# A helical minibinder against a hydrophobic face of WcaF

A surface made mostly of phenylalanine, leucine and isoleucine offers a binder plenty of nonpolar area to bury but few polar groups to hold it in register. That was the problem posed by this largely helical site on the colanic acid biosynthesis acetyltransferase WcaF from Zunongwangia. All structures and effects on binding described here were computed, and none was measured.

Target sequence: MKIASSNTNFNSRVRLEGFNPSKGLSRGASKFKEISWYIIKVVFFLSAIPYPTNFKIFLLRLFGAEVGKNITLKPRVNIHFPWKLKIGNNVWIGEESFLLNFEELTIGNNVCVSQRVFLCGGNHNFKDPTMPYRNGPISLRDGCWVGACCFIGPGVCVGEDTVLTVGSIVTSSVGPNLVYRKGNSDLMRVRWI

Starting binder sequence: MAIEFDYSKFAELKSKFFEALIKFAEFALTSGEEDDDEYEALMEDVKESFDAFEEFLEEFAES

This is the structural model for those sequences.
Amino acid sequence: MKIASSNTNFNSRVRLEGFNPSKGLSRGASKFKEISWYIIKVVFFLSAIPYPTNFKIFLLRLFGAEVGKNITLKPRVNIHFPWKLKIGNNVWIGEESFLLNFEELTIGNNVCVSQRVFLCGGNHNFKDPTMPYRNGPISLRDGCWVGACCFIGPGVCVGEDTVLTVGSIVTSSVGPNLVYRKGNSDLMRVRWI
Amino acid sequence: MAIEFDYSKFAELKSKFFEALIKFAEFALTSGEEDDDEYEALMEDVKESFDAFEEFLEEFAES
């Protein structure tokens, strides 16, 4: 396959030397704040030491997150940019989930995020040889339940009271009150009758 | 004139913040998550030292 380009390297090849990490990503904080957060998350969030949830929530708020009440934050939850995070009330976030919020991540009220969930707010335009950022916000609306090992891509909104079953790959928004079934099935069922 | 970054002040403020944080973390682990006056005082120490550190960094970024 041949890609027409003004670049003189390999026409059909990836050219990462042209990737600009500053384009398409606003980090939203000073470099020192980012370094401080990185150290803090390695020590207190990603550690095997089971620091209490209320201590970790304090740290999130200190670094600019909006966080409601009655939160359970399990060990080894990785949060990329606290200053771009909003979490409502009565939320559970399971072990080893990764909140890669290059853009705003909003988690509503009464939401359960199970173990090893990847909320992936980042992507690249693979059709452009320089692989520029193609990021987007993620929204988990009130009452939704994200099953273990789910992947949620950038720009996705999961509707109110929707269940994403274990291992689901969600790259497009899902309406409310649905059961999204694992795999490549098109079957969705109304969650509440 | 060149922008002067006060590395001594930076190191002092950074040290105060992380020292306060470690002290609070140690208390939070050993106290069994109970609220009391010491918990709140340690939390406020972290908040004050963080605010001072962040204020210093903001002032430098403006100059």

The 63-residue binder presented two helices joined by a loop. The site ran from target Phe32 and Lys33, across Ile40, Phe44, Phe55, Phe58, Leu62 and Phe63, to a loop spanning Ile49 to Pro52, with Thr53 and Asn54 beside it. Each candidate was made from the working design, the best sequence up to that point, and compared with it. Mutations always refer to the binder.

## The amino terminus and the flanks of the site

Phe5→Asn/Phe10→Asn left the modelled interface essentially unchanged. Binder Phe5, in the terminal loop, had no persistent target contact, and Phe10 in helix 1 only grazed target Phe32. Neither asparagine engaged the target, although binder Phe18 now met target Ser36 and binder Phe53 met Phe32. The two replaced rings appeared dispensable, but the starting sequence remained the working design.

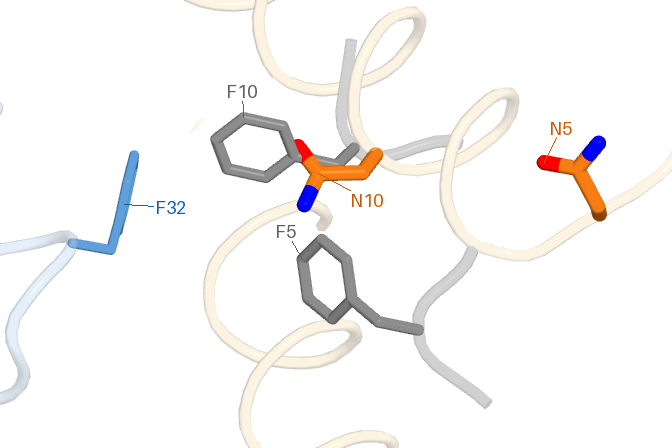
Phe5→Asn/Phe10→Asn near target Phe32, with old side chains in gray, new ones in orange and target residues in blue. Throughout, dashed lines are the polar contacts of just the one model drawn; a bond that most other predictions lack is treated as absent in the text.

With Leu29→Ala/Glu33→Asp, the modelled interface deteriorated sharply. Leu29, on helix 1, had rested against target Ile49 and Tyr51, whereas Glu33 in the connecting loop had no lasting contact. The candidate could not be placed reliably on the target. Removing leucine's nonpolar reach was the likelier cause, though the mutations were not separated.

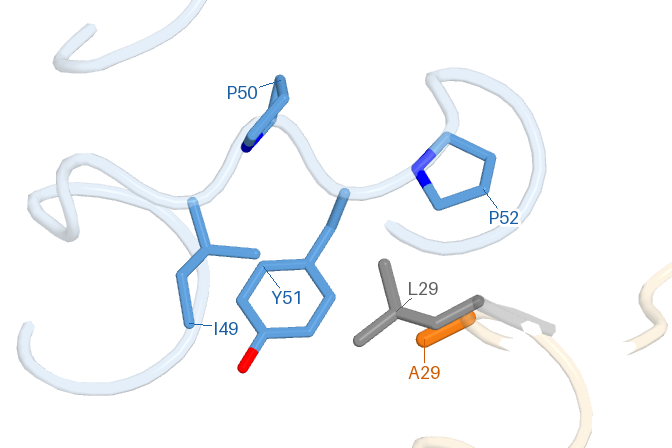
Leu29→Ala beside target Ile49, Pro50, Tyr51 and Pro52.

Phe24→Leu/Tyr39→Phe came out level in the prediction and was not retained. Leucine in helix 1 kept the contacts of Phe24 with target Phe55 and Phe58, suggesting that an aromatic ring was not required there. In helix 2, removing the hydroxyl of Tyr39 abolished its hydrogen bond to target Asn54 without evident net cost.

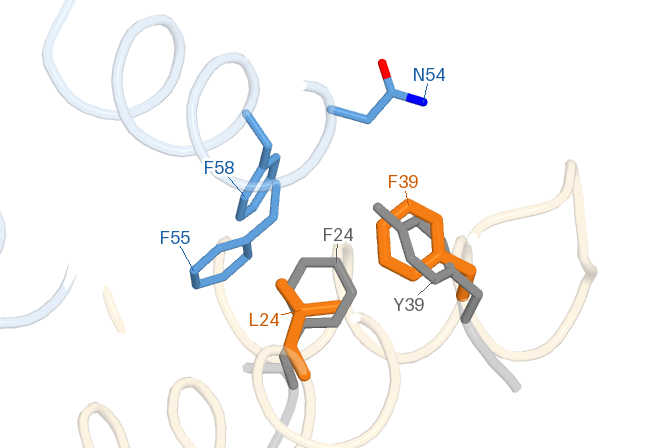
Phe24→Leu/Tyr39→Phe with target Asn54, Phe55 and Phe58.

Phe10→His/Ala25→Leu fell far behind in the prediction, and its binding mode was uncertain. Ala25, in helix 1, had lain against target Phe44 and Phe55. Since the peripheral position 10 had already tolerated asparagine, the probable difficulty was a leucine crowding a space suited to a methyl group.

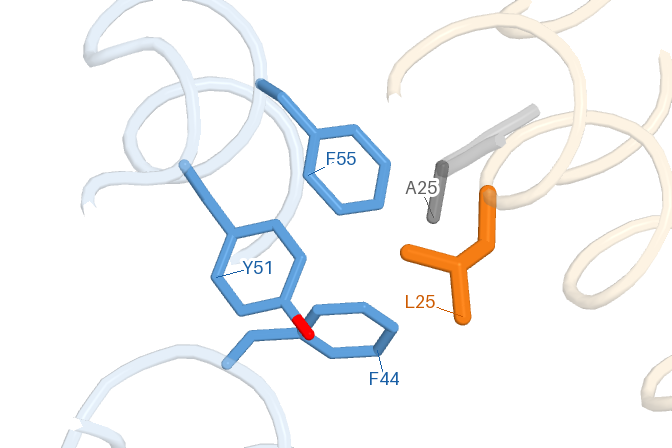
Ala25→Leu among target Phe44, Tyr51 and Phe55.

## The nonpolar faces of both helices

The modelled interface deteriorated with Phe24→Asn/Phe50→Trp, for which no dependable complex emerged. Phe24 had covered target Phe55 and Phe58, and Phe50 in helix 2 had covered target Leu62 and Phe63. Unlike leucine, asparagine would bring a polar amide against the aromatic rings, while tryptophan might have been too large for its site. Either could have been responsible.

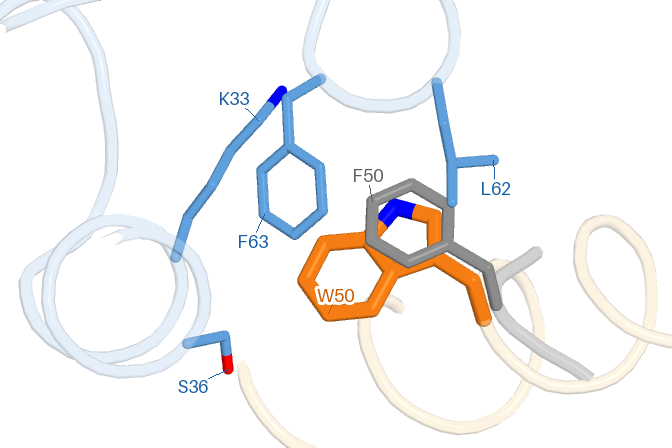
Phe50→Trp near target Lys33, Ser36, Leu62 and Phe63.

Ala28→Phe/Leu29→Phe came out far behind in the prediction. These helix 1 neighbours had contacted target Phe55 and the Ile49/Tyr51 pair, respectively, and the candidate had no well-defined position on the target. Two added rings plausibly exceeded the room available, however well their chemistry matched the surface.

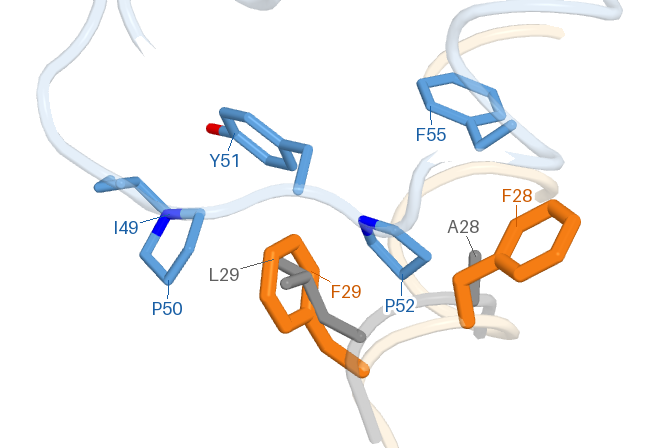
Ala28→Phe/Leu29→Phe against the target's Ile49–Pro52 loop and Phe55.

For Tyr39→Gln/Met43→Phe, the modelled interface deteriorated severely and the docking was unresolved. In helix 2, Tyr39 had hydrogen-bonded to target Asn54 and Met43 had leaned on target Phe58. The earlier phenylalanine at position 39 argued against blaming the hydrogen bond alone. Losing the ring there, or exchanging flexible methionine for a rigid side chain, seemed more likely.

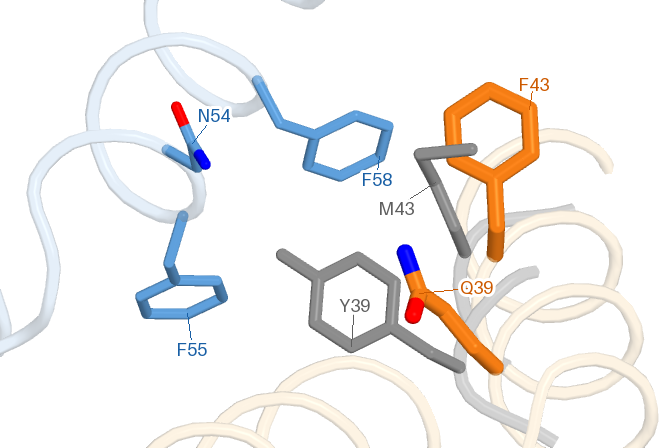
Tyr39→Gln/Met43→Phe beside target Asn54, Phe55 and Phe58.

Phe17→His/Leu57→Tyr also finished far behind in the prediction, without a trustworthy pose. Phe17 in helix 1 had bridged target Ile40 and Leu62, and Leu57 in helix 2 had touched target Phe32. Both replacements brought polar groups to nonpolar contacts, where shedding water may have gone uncompensated.

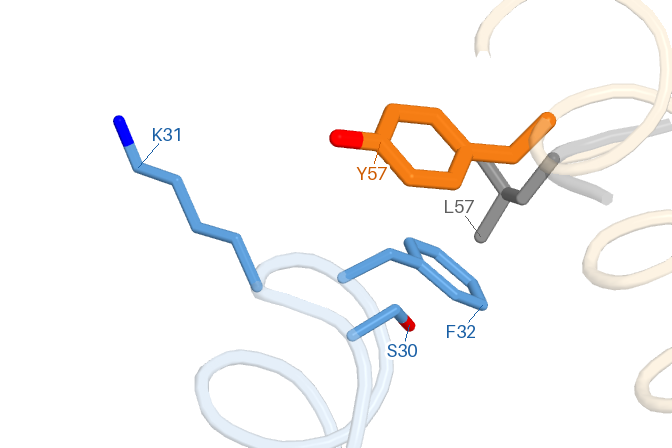
Leu57→Tyr near target Ser30, Lys31 and Phe32.

Ala28→Arg/Leu29→Ile caused a large deterioration of the modelled interface, leaving the binder's placement in doubt. Arginine put a long, charged side chain where a methyl group had met target Phe55. Isoleucine preserved leucine's size, but its branch near the backbone may have fitted target Ile49 and Tyr51 less well.

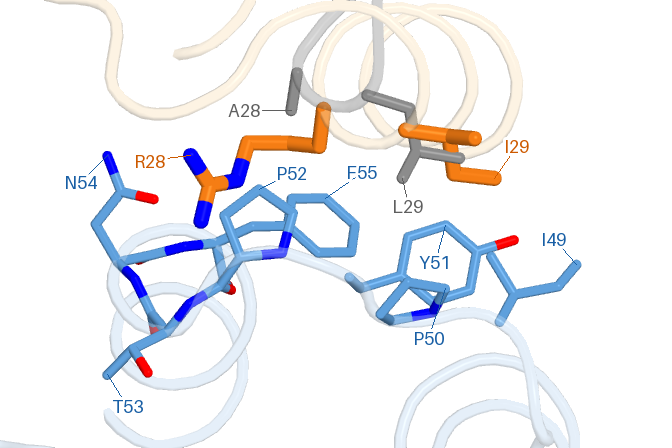
Ala28→Arg/Leu29→Ile laid onto the working design's pose, with target Ile49 through Phe55.

Phe18→Gly/Leu29→Ile came out behind in the prediction, again with no reliable arrangement. Glycine removed the ring that had contacted target Ile39 and could also have loosened helix 1. Isoleucine at position 29 was never tested alone, so its share of the loss remained unknown.

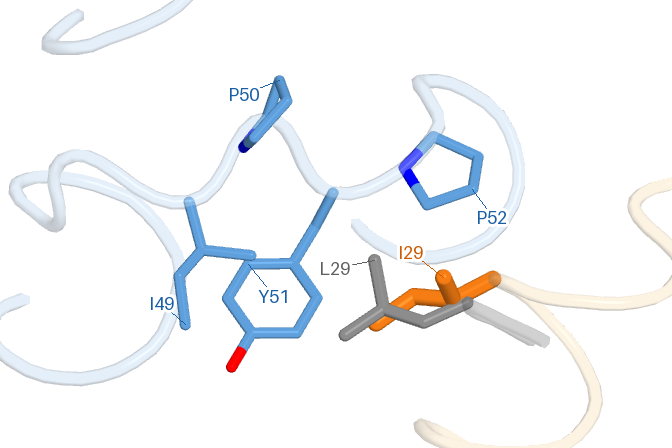
Leu29→Ile beside target Ile49, Pro50, Tyr51 and Pro52.

## The connecting loop and adjoining helices

With Asp35→Glu/Tyr39→Trp, the modelled interface improved. Asp35 in the binder loop had made no stable contact, but the longer glutamate hydrogen-bonded to target Asn54. Trp39 exchanged tyrosine's hydrogen bond for packing against Asn54 and Phe55. Binder Glu33 also gained hydrogen bonds to the backbone of target Thr53 and Asn54, and its own backbone bonded to Asn54. Together the mutations appeared to anchor the loop at this polar edge, and both entered the working design.

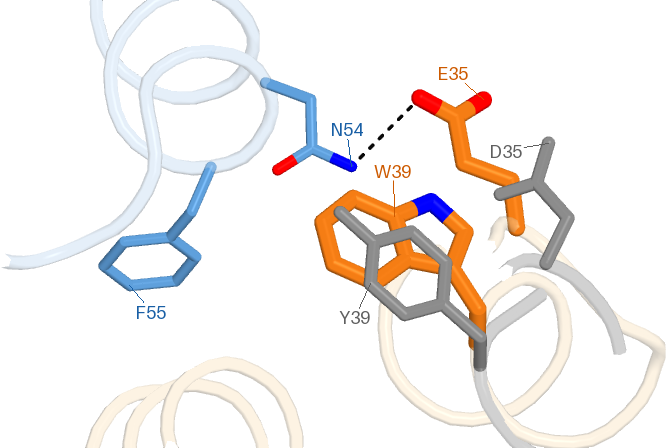
Asp35→Glu/Tyr39→Trp with target Asn54 and Phe55.

Ala25→Tyr/Ala28→Pro dropped far behind in the prediction and could not be docked with confidence. Ala25 had fitted against target Phe44 and Phe55, and Ala28 now lay against Pro52 as well as Phe55. Tyrosine probably overfilled position 25, as leucine may have done, while proline, lacking a backbone NH, could have distorted helix 1.

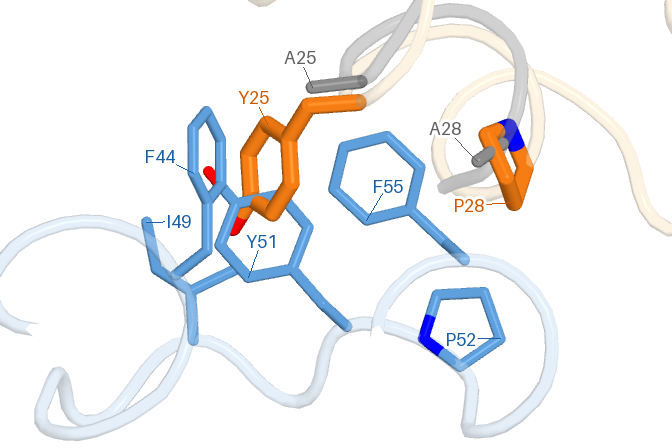
Ala25→Tyr/Ala28→Pro laid onto the working design's pose, with target Phe44, Ile49, Tyr51, Pro52 and Phe55.

Ala28→Ser/Phe53→Val came out far ahead in the prediction. Serine, still small, kept alanine's contacts with target Pro52 and Phe55. In helix 2, Phe53 had only brushed target Ser36, whereas Val53 sat against target Phe32. Binder Lys14 and Phe17 also reached Phe32, and binder Phe18 reached Ser36. Removing a bulky ring may have let both helices close around Phe32, although neither mutation was isolated. Both were carried into the working design.

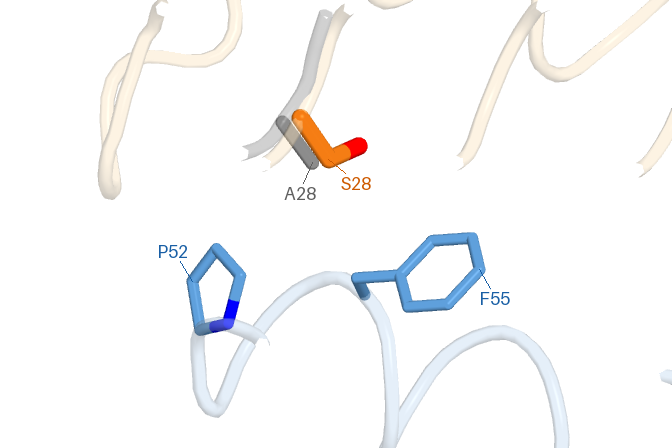
Ala28→Ser beside target Pro52 and Phe55.

## Positions around the hydrophobic core

The modelled interface deteriorated greatly with Lys14→Leu/Met43→Ala. Leu14 in helix 1 still touched target Phe32, and Ala43 still touched target Phe58. However, binder Phe17 lost Phe32 and Leu62, and binder Phe18 lost Ser36. Binder Glu54 gained contact with Phe32 and a salt bridge to target Lys33, which evidently did not compensate. The pattern suggested that the binder had shifted, perhaps because alanine filled less space than methionine.

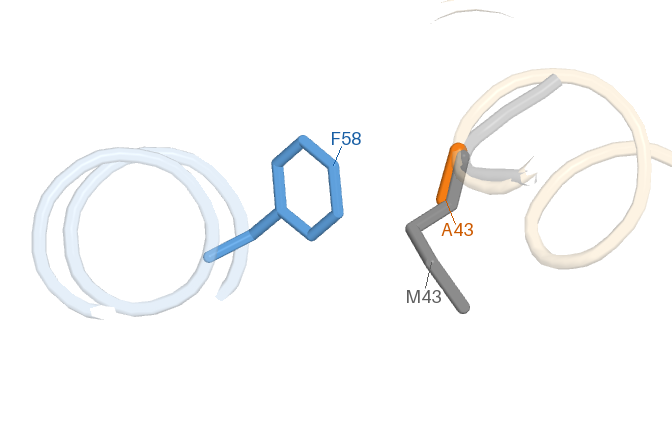
Met43→Ala facing target Phe58.

Lys14→Glu/Glu58→Asp came out behind in the prediction. Lys14 had lain against target Phe32, which glutamate only skimmed, while binder position 58 in helix 2 had no sustained contact in either form. Lysine's long aliphatic stem and positive charge may have suited the aromatic ring better than a carboxylate did.

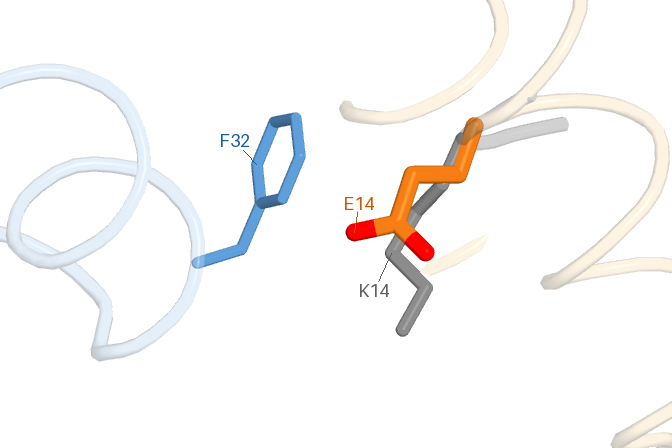
Lys14→Glu beside target Phe32.

With Glu26→Lys/Glu62→Ala, the modelled interface deteriorated. Neither position, in helices 1 and 2 respectively, engaged the target before or after. Binder Glu33 nevertheless lost its packing against target Pro52 and Thr53 and its hydrogen bond to the Thr53 backbone. The contacts did not reveal how the mutations produced this indirect effect.

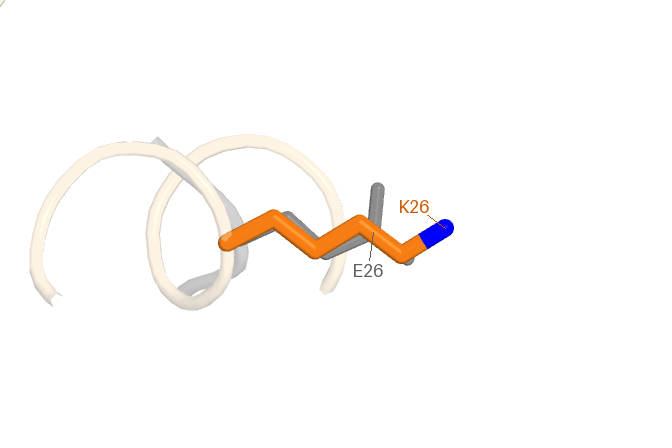
Glu26→Lys, with no target residue close enough to be drawn.

## The assembled interface

The best design overall combined Ala28→Ser/Asp35→Glu/Tyr39→Trp/Phe53→Val. It came out far ahead of the starting binder in the prediction, with a confidently modelled interface.

Final binder sequence: MAIEFDYSKFAELKSKFFEALIKFAEFSLTSGEEEDDEWEALMEDVKESFDAVEEFLEEFAES

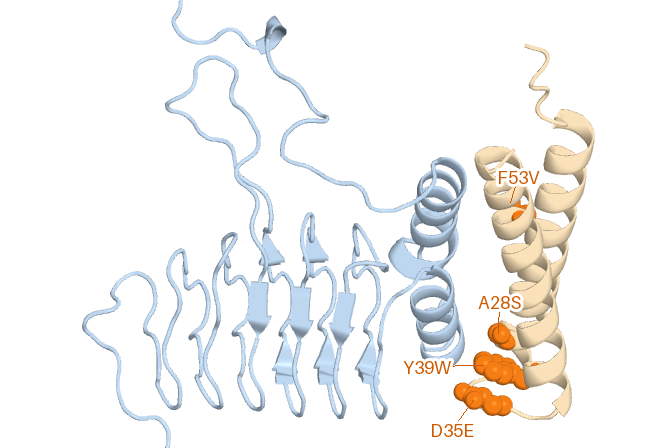
The whole final complex, with the target in pale blue, the binder in pale orange and side chains that differ from the start as orange spheres.

## What the site asks of a binder

The predictions favored a closely fitted nonpolar core. Binder Phe17 and Leu21 covered target Ile40 and the hydrophobic residues around it, while Phe50 covered Leu62 and Phe63. Target Phe58 was met by Met43, Val46 and position 24, where either phenylalanine or leucine served. Small side chains were favored at binder positions 25 and 28, against target Phe55, with leucine at 29 reaching Ile49 and Tyr51.

At one edge, the favored design surrounded target Phe32 with binder Lys14, Phe17, Phe50, a compact Val53 and Leu57. At the other, it held the Thr53–Asn54 segment with glutamates at binder positions 33 and 35 and a broad aromatic ring at 39.

Bearing in mind that mutations were always tested in pairs, the predictions argued against bulk at binder positions 25 and 28, proline within helix 1, polar groups at 17 and 24, and replacing Lys14, Leu29 or Met43. They also cautioned against assuming that residues with no target contact can be changed freely.